Side-chain chemistry of a minibinder against an XRE family regulator

The site on this bacterial XRE family transcriptional regulator posed a problem of mixed chemistry. Its helices presented leucine, isoleucine and phenylalanine side chains alongside glutamates, lysines and backbone polar groups. A binder had to cover nonpolar surface while compensating for any water it stripped from the polar atoms nearby.

Target sequence: MSKPNPIPIRLKEARKRANMTQKELGIRIGMDQSSASSRMNHYEKDRHTPDVQTLQRMADELGVPLNYFFCENTESAELACLISRLSTEEKQKLIEQLNK

Starting minibinder, 67 residues: MSPAARYLHERGTFDRDDPDDVAAVQFIEQAAFLAELARRSGSRRLRRRLRRLSRSYDRRALRFLRR

Structure prediction before any mutation:
């Protein structure tokens, strides 16, 4: 049995966290106002899979790394987001705090 | 070097327009960060948890690279 495609679930979760509608996100990544809602809905219903350039544009607008869309469970997806937001300095500080 | 990082190094190619390659590198980098946190953790429970997560990310990267 094949595993479900994680992209639709990850997209919906990130979009809702960003407080964007499907139409709003579609417009931000360059879709026409007349088709943005339906095209984004097709991604979230797994009726069409976005290509890598579209995924990267969505990732940039949603503040998530590209690999977020490929995480098969919520915990690994949230961890990918958290790590991606840490600056080099913040990562170093976290490493130092673990030594106490 | 993690198994996925070694595989990518030995393969010798990287295509930044291939979503599998891009996602794999992100998993490799995050796995390396998690492994470093584990090495620095004084808590045995936390260290084991971080290593488990790091290995999970590395396995995911390998699946993308070996296709």
């Amino acid at each position: 049995m094949s595993k479900p495609n994680p992209i639709p679930i990850r997209l919906k979760e990130a979009r809702k966290r960003a407080n964007m509608t499907q139409k709003e996100l579609g417009i931000r990544i360059g879709m026409d106002q007349s088709s943005a809602s339906s095209r984004m809905n097709h991604y979230e219903k797994d009726r069409h899979t976005p290509d890598v350039q579209t995924l990267q544009r969505m990732a940039d607008e949603l503040g998530v790394p590209l690999n977020y869309f490929f995480c098969e469970n919520t915990e690994s997806a949230e961890l990918a987001c958290l790590i991606s937001r840490l600056s080099t300095e913040e990562k170093q500080k976290l490493i130092e705090q673990l030594n106490k | 070097m993690s198994p996925a990082a070694r595989y990518l190094h030995e393969r010798g190619t990287f295509d930044r327009d291939d979503p599998d390659d891009v996602a794999a590198v992100q998993f490799i980098e995050q796995a390396a960060f998690l492994a470093e946190l584990a090495r620095r953790s004084g808590s045995r429970r936390l260290r084991r948890r971080l290593r488990r997560l790091s290995r999970s990310y590395d396995r995911r990267a390998l699946r993308f690279l070996r296709r």

Every structure here, like every gain, loss or tie in binding, was computed rather than measured. Each variant was built on the running best, initially the starting design, and compared with it. All mutations were in the binder, and target residues are identified as such.

The first variant combined P19A/Y57F/R60Q. P19 in helix 2 rested on target V52. In helix 3, Y57 lay against target S76 and L79 and hydrogen-bonded to the backbone of target S76 and A80, while R60 bonded to the target F70 backbone and formed a salt bridge with target E72. This binder was predicted to far outperform the starting design, and it became the running best. A19 kept its partner, F57 sat against target S76 and A80, and Q60 made only glancing contact. Removing a hydroxyl and a charge may have lowered the cost of shedding water, though no single mutation could be credited.

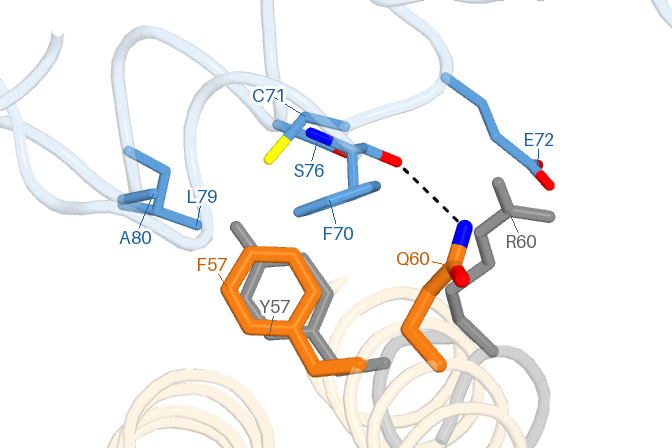
Y57F and R60Q near target F70, E72, S76, L79 and A80, with old side chains gray, new ones orange and target residues blue. These views use one predicted model apiece and draw its polar contacts as dashes; the text counts only contacts that most of the models share.

Q26A/F33K altered helix 2, where Q26 hydrogen-bonded to the backbone of target L66 and N67, and F33 nestled among target I83, L86, K91 and I95. According to the prediction, the pair made the binder far worse at holding the target. The variant could not be placed reliably, so its contacts were unknown. A charge in a largely nonpolar patch was a plausible cause, although the glutamine's bonding groups had also been removed.

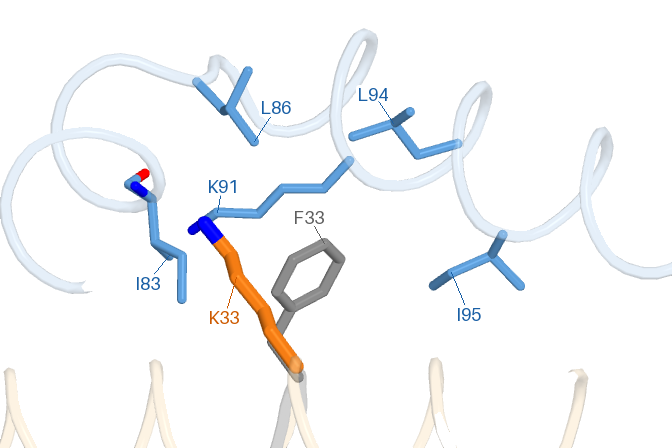
F33K laid onto the earlier design's pose, beside target I83, L86, K91, L94 and I95.

F64Q replaced a ring near the end of helix 3 that lay against target F70. Per the model, binding moved sharply upward, and the mutation was carried forward. Q64 still touched target F70, so the contacts did not explain the gain. This position may suit a side chain with a polar tip that can face water.

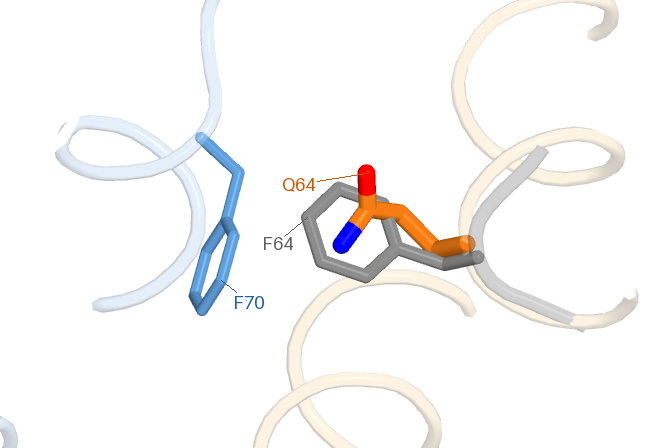
F64Q beside target F70, with the old binder laid onto the new pose.

A23I enlarged a helix 2 residue that touched target N67 and F70. The binder bearing it was predicted to engage the target about as tightly as the running best, and A23 stayed. I23 also reached target L66, but binder V22 and Q26 lost their contacts there. The added bulk seemed to redistribute packing without improving it.

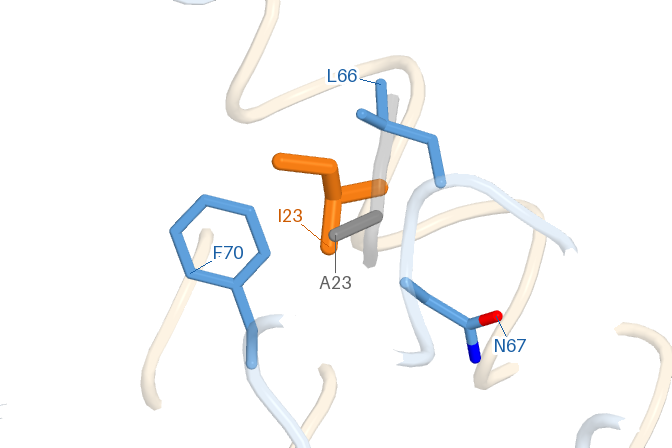
A23I beside target L66, N67 and F70.

D18S/D20G removed two acids where a loop entered helix 2; D18 grazed target V52, and D20 grazed target F70. The computed result was better binding, and both mutations joined the running best. The new residues remained marginal, while Q60 gained a hydrogen bond to the target E72 backbone and R63 met target K3. Less negative charge or a freer backbone may have helped the binder settle, but the mutations were not tested apart.

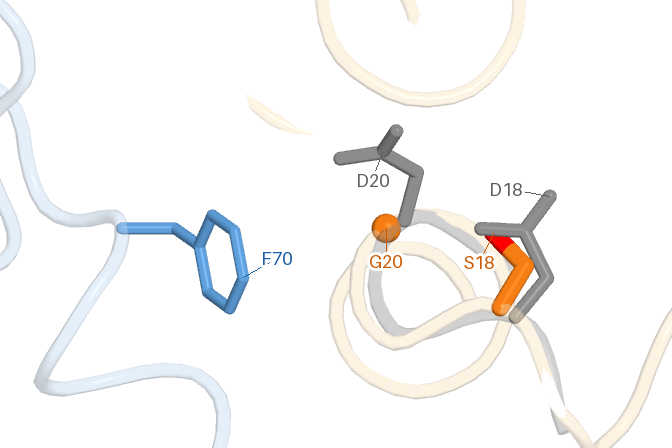
D18S and D20G near target F70.

R16L/E36Y changed a loop arginine that brushed target V52 and a helix 2 glutamate resting on target I95. This variant roughly matched the running best in predicted binding and was set aside. L16 stayed peripheral, and Y36 touched target I95 while F33 lost that contact, perhaps an even trade.

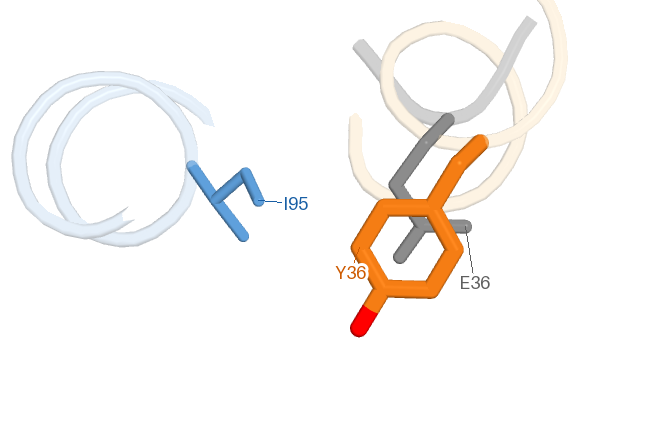
E36Y beside target I95.

F27V changed the helix 2 phenylalanine that spanned target N67, F70 and C71. The prediction made this binder far worse at holding the target. Of those partners, V27 kept only N67, and Q60 lost its hold on target E72. The short, branched valine probably could not fill the space that the ring had occupied.

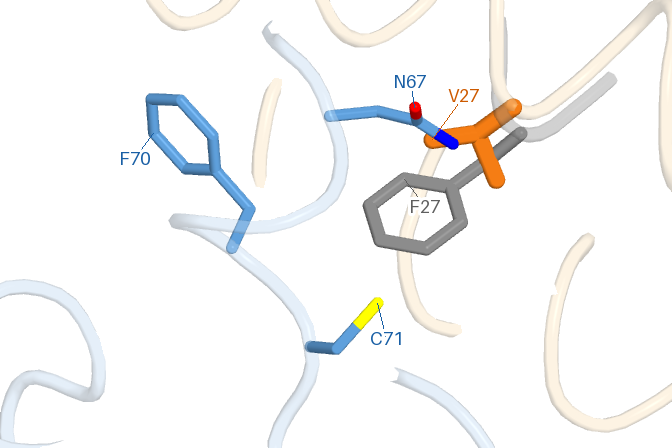
F27V beside target N67, F70 and C71.

In D17L/R59K/Q64N, loop residue D17 had skimmed target V52 and Q53, R59 in helix 3 had skimmed target E72, and Q64 had leaned on target F70. Modelled binding moved downward relative to the running best. L17 remained marginal, K59 had no lasting contact, and N64 still met target F70. The shorter amide might have fitted less well, but the contacts singled out no cause.

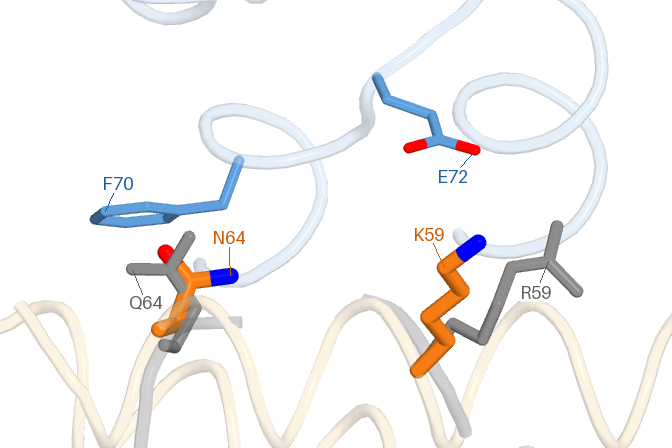
Q64N and R59K near target F70 and E72.

A23S/R52Y changed the alanine against target N67 and F70 and a helix 3 arginine paired with target E75. The resulting binder was expected to engage the target about as tightly as the running best, and was not kept. S23 preserved both contacts, whereas Y52 found no stable partner. The lost salt bridge may have been worth little, as is common for ion pairs exposed to water.

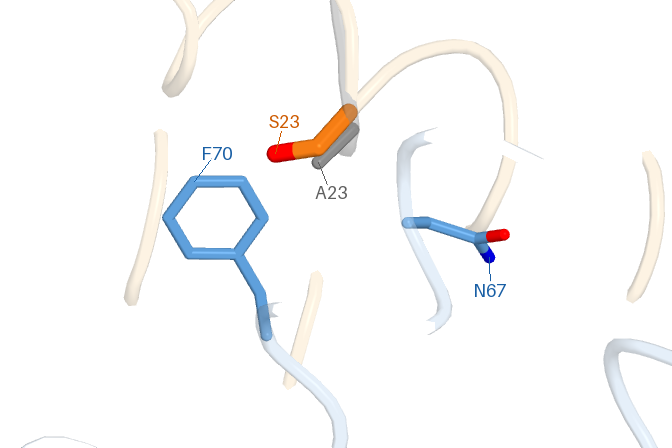
A23S beside target N67 and F70.

F27Q/R40M/L53V involved both interface helices. F27 covered target N67, F70 and C71, R40 lay along target I95, L98 and N99, and L53 touched target L79. This variant came out far worse in predicted binding. Q27 retained only target N67 and M40 only target N99, while V53 touched target E75 and L79. Binder L34 also lost target L79. The resemblance to F27V suggested that the missing ring was the main cause, though the other mutations could have contributed.

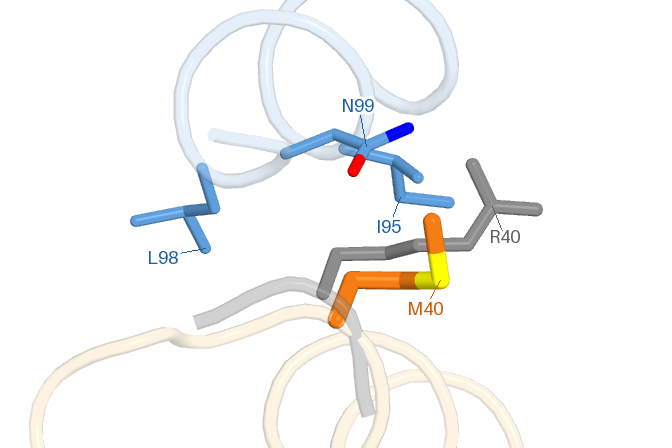
R40M near target I95, L98 and N99.

E36R/R40K/S56D changed two helix 2 residues that shared target I95, plus a helix 3 serine just within reach of target E72 and S76. In the model it performed on a par with the running best, which stood. R36 and K40 both kept target I95, K40 lacked the arginine's contact with target L98, and D56 hydrogen-bonded to target S76. That bond may only have repaid the cost of dehydrating the acid.

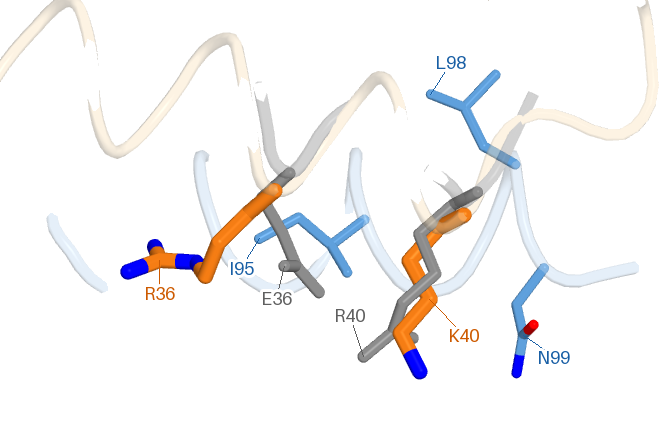
R40K and E36R near target I95, L98 and N99.

S54L replaced a helix 3 serine that had no persistent contact with the target. According to the prediction, it left the binder no better or worse at holding on, and it was dropped. L54 also failed to engage, so its extra nonpolar surface presumably went unused. A salt bridge between binder R49 and target E75 disappeared without evident cost.

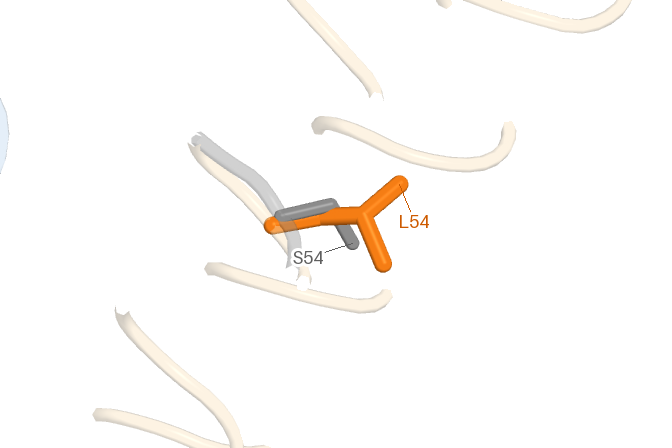
S54L, with no target residue close enough to be drawn.

R40M was then made alone, at the arginine lying along target I95, L98 and N99. Computed binding moved neither up nor down appreciably, and R40 stayed. M40 touched only target N99, suggesting that the other two contacts were dispensable and that this mutation alone did not account for the loss with F27Q/R40M/L53V.

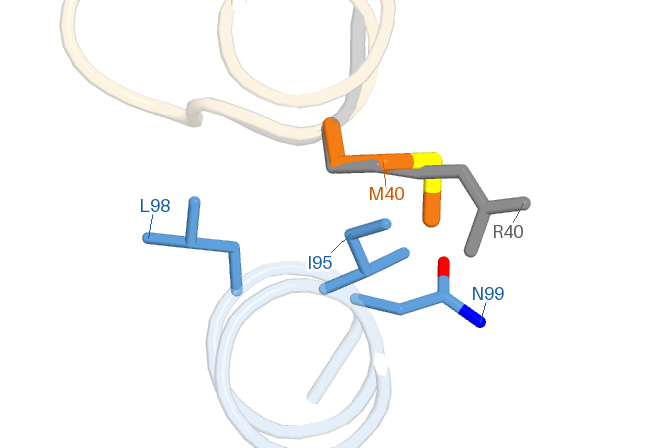
The single mutation R40M near target I95, L98 and N99.

R63E reversed a helix 3 charge that paired with target E72 while sitting against the positive target K3. The binder bearing it was predicted to hold about as tightly as the running best, and was not adopted. E63 paired with target K3 but now lay near the negative target E72. Each arrangement offered one attraction and one repulsion, which probably explained the tie.

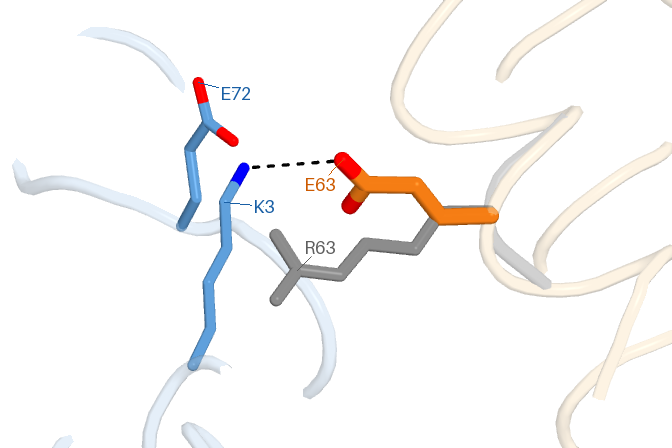
R63E near target K3 and E72.

R16L/R40I/R63Q removed three arginines: one brushing target V52, one along target I95, L98 and N99, and one between target K3 and E72. The upshot was about the same predicted binding, with no change to the running best. L16 stayed marginal, I40 kept the arginine's partners, and Q63 only grazed target E72. None of these charges appeared essential.

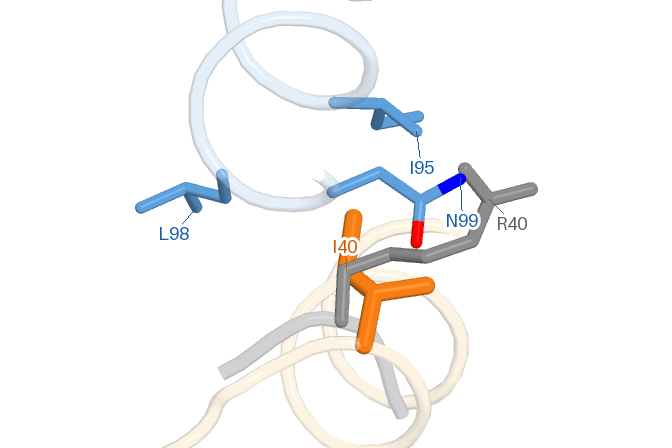
R40I beside target I95, L98 and N99.

D17T/Q26G/R59V changed the glutamine bonded to the backbone of target L66 and N67, together with D17, near target V52 and Q53, and R59, near target E72. This binder approximately equalled the running best in modelled binding and was not retained. G26 lost the hydrogen bonds, T17 and V59 made little or no contact, and V22 gained target V52. Unless the other changes compensated, Q26 contributed little, which pointed to F33K as the likelier cause of the loss with Q26A/F33K.

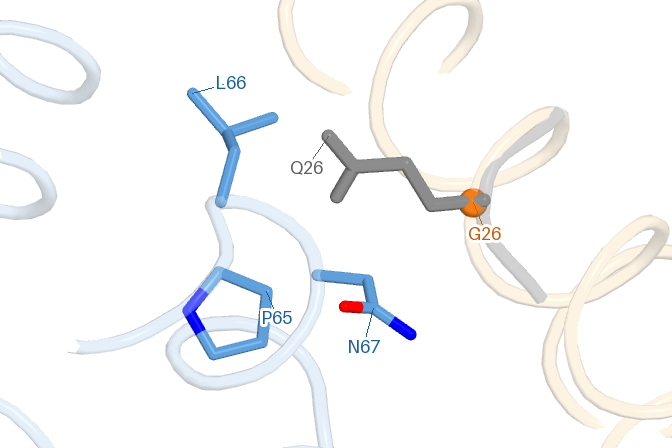
Q26G near target P65, L66 and N67.

S18D/Q30E/Q64Y altered S18, at the fringe of target V52, Q64, on target F70, and Q30 in helix 2, which hydrogen-bonded to target N67 and the target A80 backbone. By the prediction, the binder held on about equally well, so the running best remained. D18 had no lasting contact. E30 kept the bond to target N67 and still touched target A80 and I83, but lost the backbone bond, as expected of a carboxylate with no hydrogen to donate. Y64 gained a bond to the target F70 backbone, possibly offsetting this. Its hydroxyl might also explain why tyrosine was tolerated where phenylalanine had fared poorly.

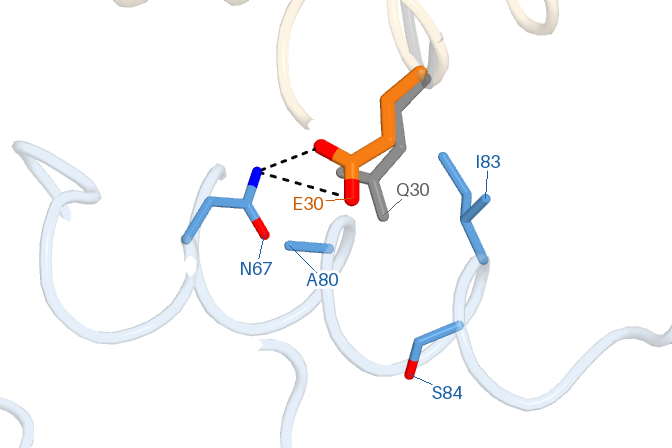
Q30E among target N67, A80, I83 and S84.

V22I/Q64Y enlarged the helix 2 valine on target L66 and the glutamine on target F70. This binder was expected to engage the target about as tightly as the running best, and was not carried forward. Both positions kept their partners, this time without a backbone bond from Y64, while Q26 stopped packing against target L66 and R63 lost its salt bridge to target E72. Extra bulk apparently bought no net advantage.

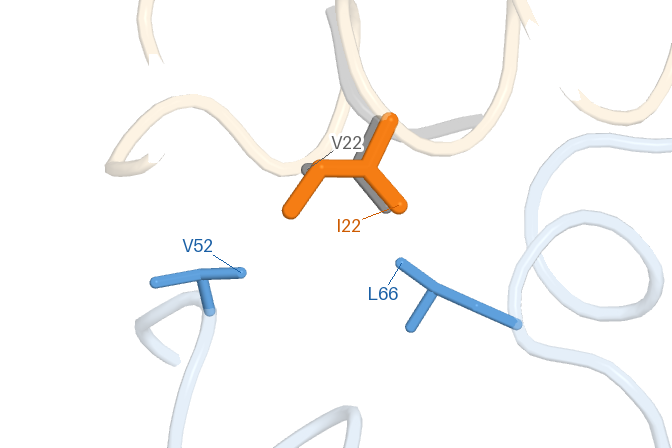
V22I near target V52 and L66.

The overall best design carried D18S/P19A/D20G/Y57F/R60Q/F64Q. It was predicted to bind far better than the start, and its interface was modelled with confidence.

Final sequence: MSPAARYLHERGTFDRDSAGDVAAVQFIEQAAFLAELARRSGSRRLRRRLRRLSRSFDRQALRQLRR

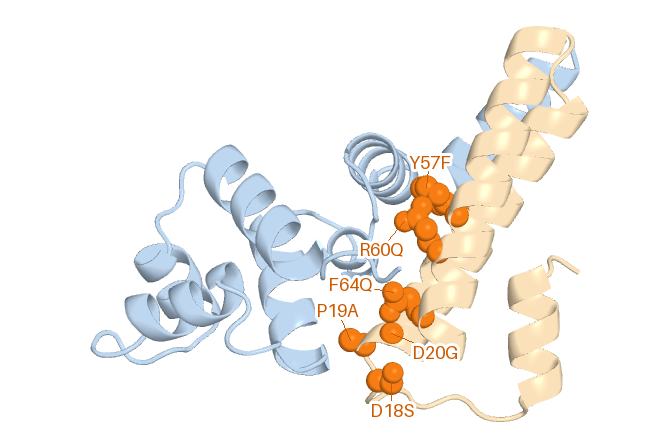
The final complex, with the target pale blue, the binder pale orange and side chains that differ from the start as orange spheres.

The predictions favored a hydrophobic face on helix 2. The clearest need was a large ring at F27, against target N67, F70 and C71, followed on less direct evidence by F33, among target I83, L86, K91 and I95. Binder L34, L37 and L53 covered further nonpolar surface and Q30 supplied hydrogen bonds, though none was tested alone. Helix 3 did best with F57 over target S76, L79 and A80 and a neutral Q60 beside target E72, both introduced with A19, and with a polar-tipped residue such as glutamine at position 64. Small, uncharged residues were favored as a pair at positions 18 and 20.

The predictions argued against a smaller or polar residue at binder position 27, phenylalanine at 64 and, probably, a positive charge at 33. Positions 16, 22, 23, 36, 40, 52, 54 and 63 tolerated the substitutions tried, but extra bulk or rearranged charges there brought no clear gain in predicted binding.